Designing a minibinder against a bacterial adenylate cyclase

The target is an adenylate cyclase from a candidate phylum of bacteria.

Target sequence: MSNKRNIELEYKFWVKDKEKLIKVLDQKASASKPRQYQSNVMFDNPAGTMQKTDGRIRVRTFGDSGEKTLTYKKPLPPENGAKREIEYEIKFHDPNGQIEKILEAMEFLPTTSYERFQTTWEIDGVHVTLDEYPFADIIEIEGEKKDIERVAQELGFSTQQGLTKPADTLFQEWRKERGLTFKPHMRFDDFDK

Starting binder sequence: MTYEEKAEKLLKKLEKFRKRKLPVGIDEEDFEIFIKFKKNGLEALSEKERKVLKRNLKFYGFI

Folding the sequences together gives this model.
């Protein structure tokens, strides 16, 4: 039962005309979550345990509220071409920043981070998420494969043009194409033009 | 603890991790500002540079 809840199937696409897309999503959605700032920080220890096991520990902070999630993710072997991941997540409030201190006491420290604004819509049981990163806008469509393909087509996206890499990887590639070196922290302040 | 004392403590931690070649990230430009602070003191930093110090202190949980 719990393993089925931890398997994610999703498609990602670059967004060209964000305003048009938002209008269509607002019109079609049965429910939505308002646009919300996120700060996302990844952690690892001196042994590189997360890197070695292809796992991720993330602390996510929402807006200025102090609400946080602590997430562990690890990929599983694919099944019938579908990506599979273990995901464990708790939600909590931590206005004094204790989770970072707890992680530090265990020798887990920040490795990379990214900021984004996220808006989520529900359309016919499919989650559609707009992520606005400092370097680009990306839409994610999550659900059952048939529903994802149908919704993607309705929104004008070809599933053949889907992105297969995490946004932080895409960010580093975007920098490399521009002759820039690796940058651990993707922050809006560094893109203020 | 003052911002200066907190910034010195964070710099020691970052230096220790870099010696271990750990995947602990700080933007190289930000790290250079910590080095400038160590060498020349807080008063030598511009207002922008002090904001960089503050953002890293917040990020690493010192403030």
């Amino acid at each position: 039962m719990s393993n089925k809840r931890n398997i994610e199937l999703e498609y990602k696409f670059w967004v060209k005309d964000k305003e048009k897309l938002i209008k269509v999503l607002d019109q079609k959605a049965s429910a939505s979550k308002p646009r919300q700032y996120q700060s996302n920080v990844m952690f690892d220890n001196p042994a590189g345990t997360m890197q070695k096991t292809d796992g991720r520990i993330r602390v996510r902070t929402f807006g200025d509220s102090g609400e946080k999630t602590l997430t562990y993710k690890k990929p599983l072997p694919p099944e019938n071409g579908a990506k599979r991941e273990i995901e464990y997540e708790i939600k909590f409030h931590d206005p004094n920043g204790q989770i970072e201190k707890i992680l530090e006491a265990m020798e887990f420290l920040p490795t990379t981070s990214y900021e984004r604004f996220q808006t989520t819509w529900e359309i016919d049981g499919v989650h559609v998420t707009l992520d606005e990163y400092p370097f680009a806008d990306i839409i994610e469509i999550e659900g059952e494969k048939k529903d994802i393909e149908r919704v993607a087509q309705e929104l004008g996206f070809s599933t053949q043009q889907g992105l297969t890499k995490p946004a932080d990887t895409l960010f580093q590639e975007w920098r490399k194409e521009r002759g820039l070196t690796f940058k651990p922290h993707m922050r809006f302040d560094d893109f203020d033009k | 603890m003052t911002y200066e004392e907190k910034a010195e403590k964070l710099l020691k931690k970052l230096e220790k991790f870099r010696k271990r070649k750990l995947p602990v990230g700080i933007d190289e430009e930000d790290f250079e500002i910590f080095i400038k602070f160590k060498k020349n003191g807080l008063e030598a930093l511009s207002e922008k540079e002090r904001k960089v110090l503050k953002r890293n202190l917040k990020f690493y949980g010192f403030i």

All structures here are computed, and every binding outcome is judged from those modelled interfaces rather than measured.

What does R55V, in the binder's third helix, do to the starting design? It is predicted to be damaging. R55 forms a salt bridge with target D190 and lies against target R187 despite their like charges. With valine, the model finds no reliable placement for the binder, perhaps because a short, uncharged side chain can supply neither contact. The starting design remains the baseline.

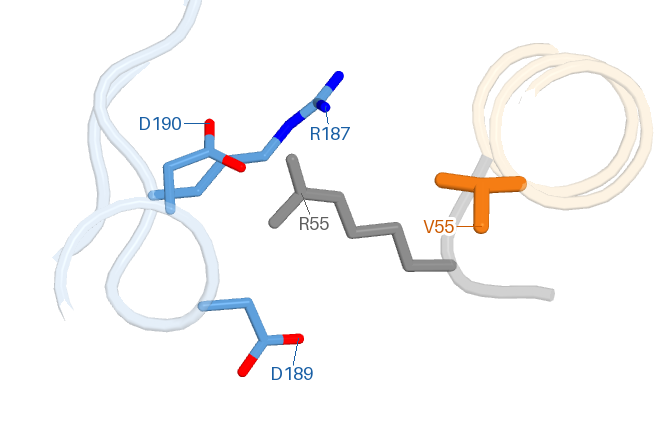
R55V is shown with target R187, D189 and D190, with the old side chain gray, the new one orange and the target's residues blue. These views use one predicted model apiece and draw its polar contacts as dashes; the discussion ignores those that don't recur across predictions.

How does K13R fare in the first helix? This variant is predicted to bind more tightly and becomes the baseline. Arginine keeps the lysine's salt bridge with target E104, and its broader tip also rests against target E107. Elsewhere, binder Y60 gains contact with target L109 and a hydrogen bond to H185, and binder F62 meets target E104, while binder P23 leaves target T111. The benefit may therefore extend beyond the substituted site.

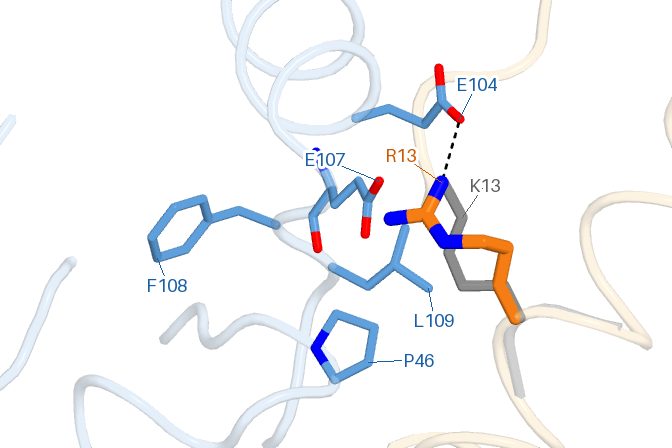
K13R is shown near target E104, E107 and L109, with the old binder laid onto the new pose.

What follows from R13I+L14V+F37W, spread over the first two helices? The combination is predicted to be severely damaging and is dropped. No dependable pose emerges. Isoleucine cannot replace the salt bridge from R13 to target E104. Binder L14 and F37 have no steady target contacts, but changing their size could disturb the fold, so no single substitution can be blamed.

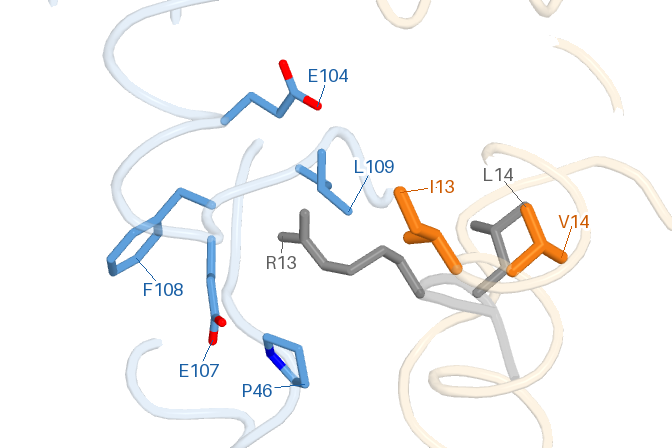
R13I and L14V are shown near target E104, E107 and L109.

What about G25A, in the loop after the first helix? Weaker binding is predicted, so glycine stays. Alanine keeps the backbone hydrogen bond to target H185, adds backbone bonds with target P110 and T111, and nestles against P110, T111 and T112. However, binder D27 and Y60 lose their hydrogen bonds to target H185, and binder R55 loses its bridge to target D190. On this baseline, those losses may outweigh the local gains.

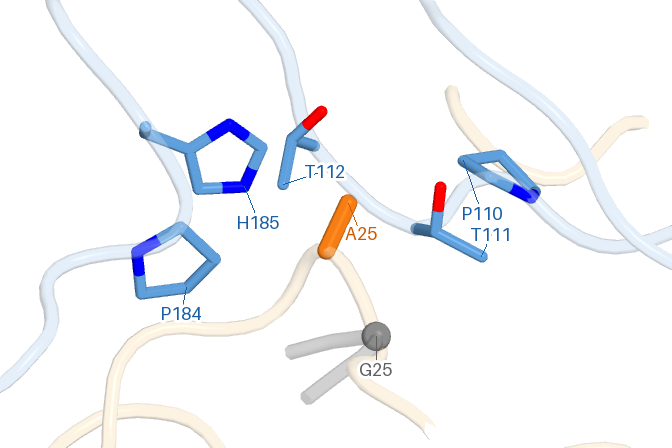
G25A is shown with target P110, T111, T112 and H185.

How does the first helix respond to R20K? The substitution is predicted to be damaging and is not kept. R20 leans on target P46 and hydrogen bonds to its backbone, whereas lysine makes no lasting contact. The charge is unchanged, which suggests that arginine's reach or shape matters here.

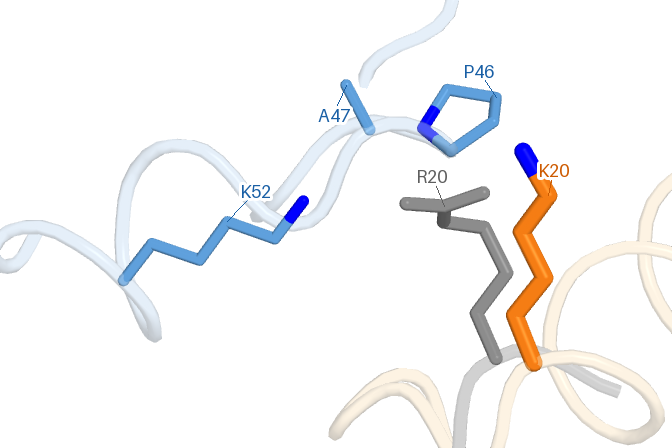
R20K is shown with target P46, A47 and K52.

What is the effect of P23A in the loop? It is predicted to be tolerated, with no clear gain, and the baseline stands. Proline touches target Q51, while alanine touches target T111 instead. One small contact replaces another, and the proline ring appears dispensable.

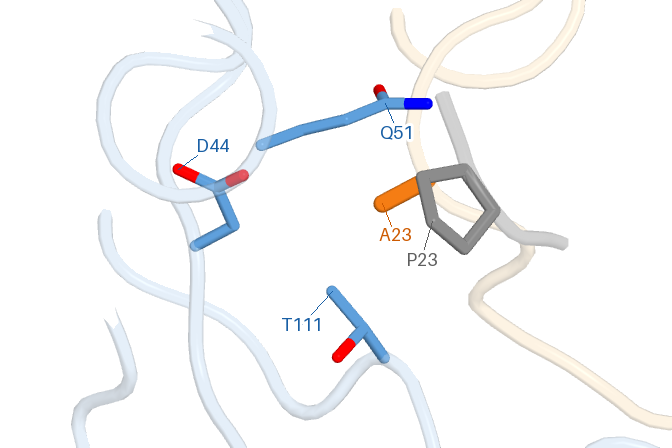
P23A is shown with target D44, Q51 and T111.

Back in the third helix, what does R55A do? This variant is predicted to bind far more weakly and is set aside. Alanine loses the salt bridge to target D190 and only grazes target R187. The binder shifts: its V24 reaches target T111, but its F17 leaves target P46, and its G25 and D27 lose hydrogen bonds to target H185. Together with the valine result, this suggests that arginine helps position the binder.

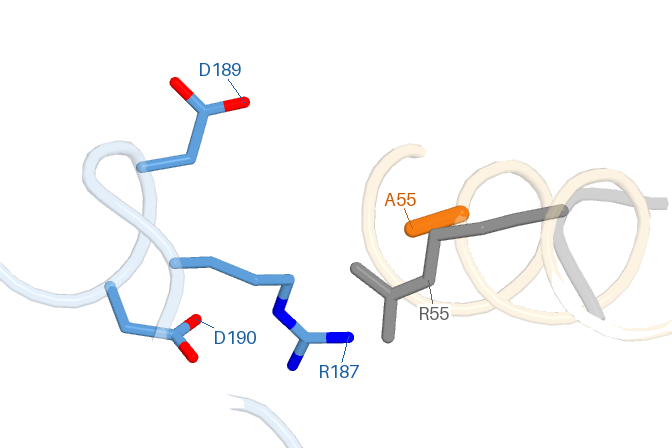
R55A is shown with target R187, D189 and D190.

How does P23K compare with the baseline? It is predicted to be tolerated, binding about equally well, and proline is retained. The contact with target Q51 fades, and lysine merely brushes Q51 and F182. With both a small and a long, charged replacement accepted, this loop position seems to contribute little.

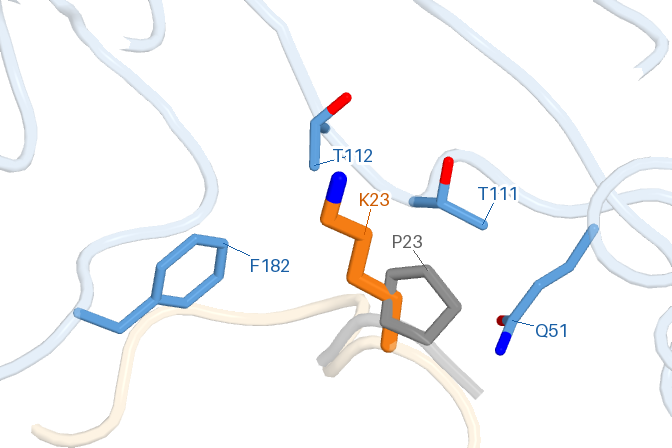
P23K is shown with target Q51, T111 and F182.

What happens with N56W in the third helix? The substitution is predicted to be highly damaging and is discarded. N56 only skims target R187, yet with tryptophan the complex cannot be modelled with confidence. So faint a contact does not explain the result, though the bulky ring may lack room.

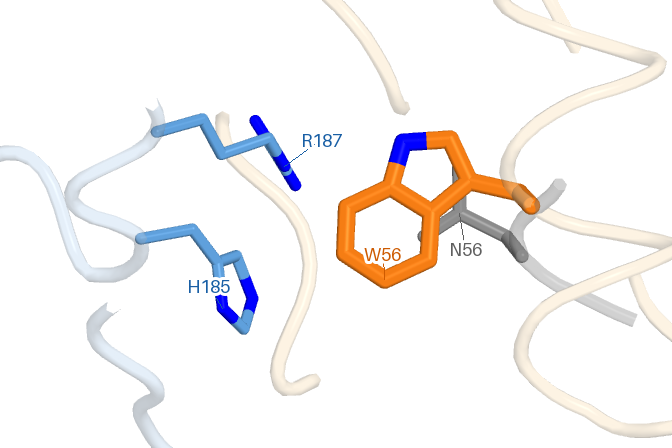
N56W is shown with target H185 and R187.

And Y60F, further along that helix? It is predicted to be advantageous and joins K13R in the baseline. Phenylalanine keeps the ring against target L109 and P110 but gives up the hydrogen bond to target H185. Binder G25 gains a backbone bond with target T111, while binder D27 loses its bond to H185 and its packing against target K183 and H185. The contacts do not fully explain the gain, but a purely nonpolar ring plausibly suits the leucine and proline beneath it.

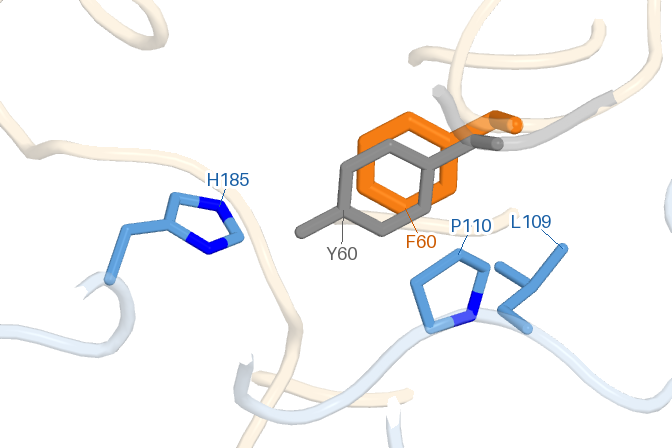
Y60F is shown with target L109, P110 and H185.

What comes of K9R+L22A+G61R, in the first helix, the loop and the tail? The variant is predicted to bind more weakly and is not carried forward. Binder K9 had bridged to target E104, L22 had rested on target P46 and G48, and G61 had lain just within reach of target E100, K101 and E104. None of their replacements holds a steady contact. The pose moves, and although binder K16 gains a bridge to target E107, binder R20 leaves target P46 and binder F17 leaves target D44. The three effects cannot be separated.

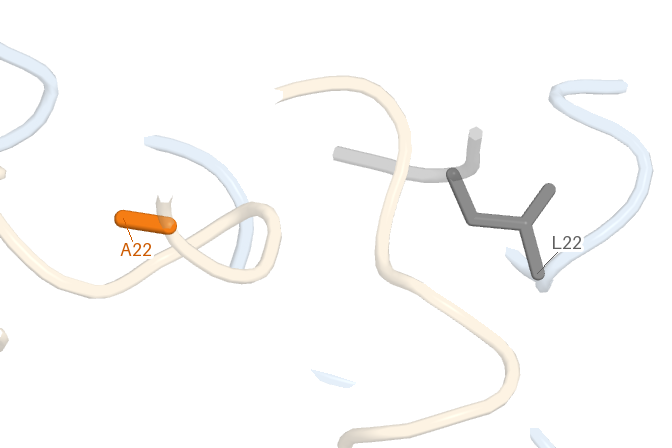
L22A is shown with the old binder laid onto the new pose and no target residue close enough to draw.

What does G25A+D27E+I63L do, with two substitutions in the loop and one at the C terminus? The set is predicted to be advantageous, and all three enter the baseline. A25 keeps glycine's backbone bonds to target P110, T111 and H185 and adds packing on P110, T111 and T112. E27 retains the salt bridge with target K183 and loses the one with R187, while its longer side chain lies along target P184 and H185. L63 makes a backbone hydrogen bond to target K101, which isoleucine hardly reached. Since G25A alone was unfavorable earlier, its value may depend on these partners or on Y60F, and no one substitution earns the credit.

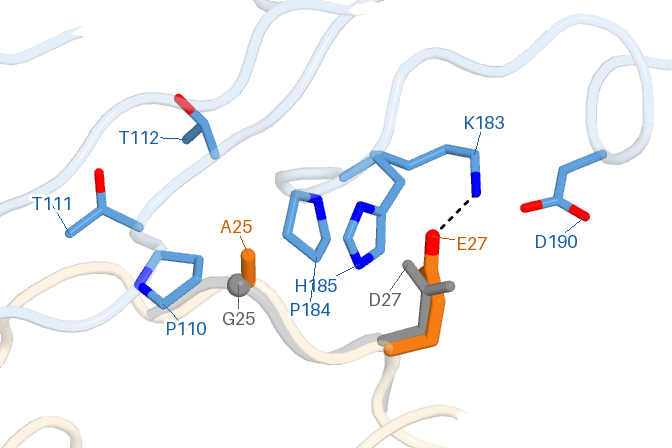
G25A and D27E are shown with target P110, T111, T112, K183, P184 and H185.

What if the loop takes A25K? Much weaker binding is predicted, and alanine stays. The model no longer settles on a pose. A25 sits close against target P110, T111 and T112, tied down by backbone bonds, so there is probably no space for a long, charged side chain.

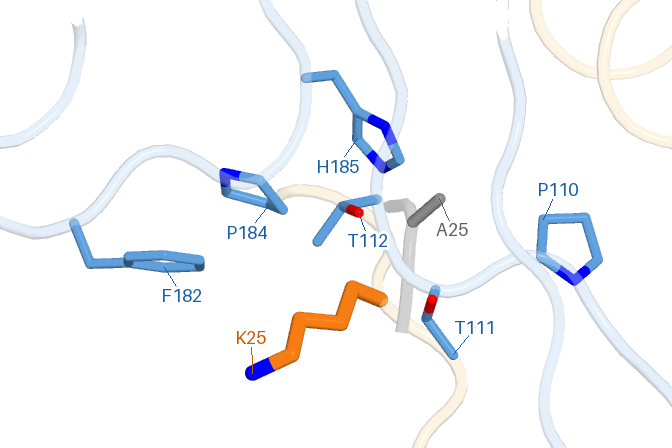
A25K is shown with target P110, T111, T112 and H185.

How does its neighbor respond to V24Y? This substitution is predicted to be severely damaging and is left out. Valine lies lightly against target L109, P110, T111 and P184, and tyrosine yields no trustworthy complex. A large ring may push the loop away from the target's strand, though that remains a guess without a pose.

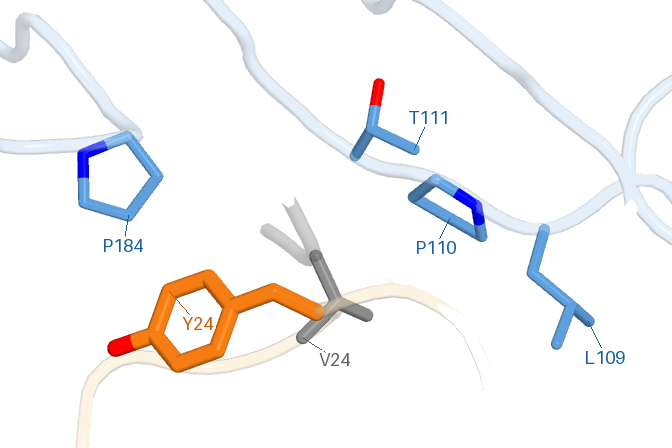
V24Y is shown with target L109, P110, T111 and P184.

What is the result of R13D+A25S+F60W, across the first helix, loop and third helix? The variant is predicted to bind far more weakly and is rejected. Its placement on the target is uncertain. Aspartate could repel target E104, where arginine made a salt bridge. Serine brings a polar group into the close fit at target P110 to T112, and tryptophan enlarges the ring on target L109 and P110. Any or all could be responsible.

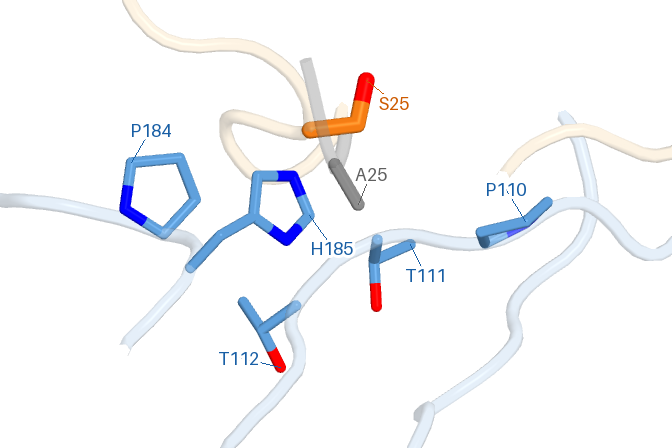
A25S is shown with target P110, T111, T112 and H185.

What about R20S+L22H+P23T, where the first helix meets the loop? It is predicted to be strongly damaging, leaving the baseline unchanged. S20 still hydrogen bonds to the backbone of target P46. H22 trades leucine's packing on P46 for packing on target A47, keeps touching G48, and hydrogen bonds to A47, G48 and Q51. T23 keeps target F182 but loses T111. The contacts do not readily explain so large a drop, although the new polar bonds may be a poor exchange for nonpolar cover on P46.

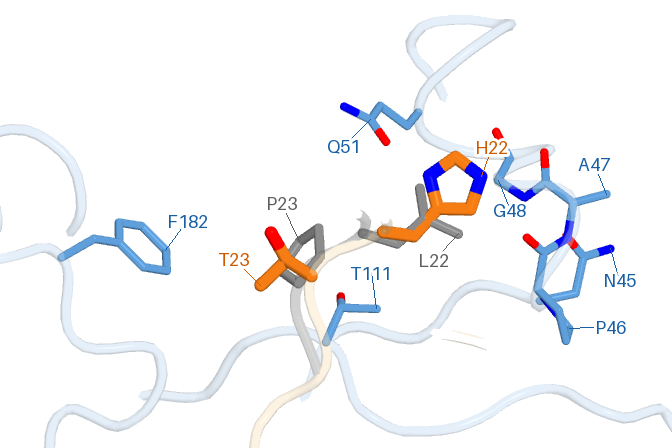
L22H and P23T are shown with target P46, A47, G48, Q51, T111 and F182.

The best design overall carries K13R+G25A+D27E+Y60F+I63L. It is predicted to bind far more tightly than the starting design, with a confidently modelled interface.

Final binder sequence: MTYEEKAEKLLKRLEKFRKRKLPVAIEEEDFEIFIKFKKNGLEALSEKERKVLKRNLKFFGFL

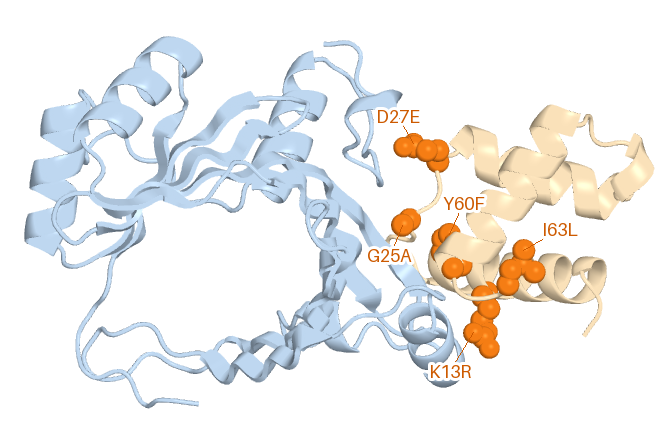
The whole final complex is shown with the target pale blue, the binder pale orange and the side chains that differ from the start as orange spheres.

What does this target want from a binder? The predictions favor a loop whose backbone bonds to target P110, T111 and H185, with a very small residue at binder position 25. Alanine is favored there only in the later combination. Beside the loop, aromatic rings at binder positions 59 and 60 cover target V41, L109, P110 and H185, with phenylalanine preferred to tyrosine at 60. Binder F17 and L22 provide nonpolar cover around target P46, where binder R20 bonds to the backbone.

Around these contacts, the predictions favor complementary charges: binder K9 and R13 facing target E104, and an acidic residue at binder position 27 facing target K183. The binder's tail adds F62 against target E104 and a backbone bond from L63 to target K101. Binder R55 is worth keeping, since both smaller replacements are predicted to be damaging, although it has no steady contact in the final model.

Binder position 23 accepts alanine or lysine. The predictions argue against large side chains at binder positions 24, 25 and 56 and against lysine at 20. Removing the positive charge at 13 or the leucine at 22 also looks risky, though those changes are seen only in combinations.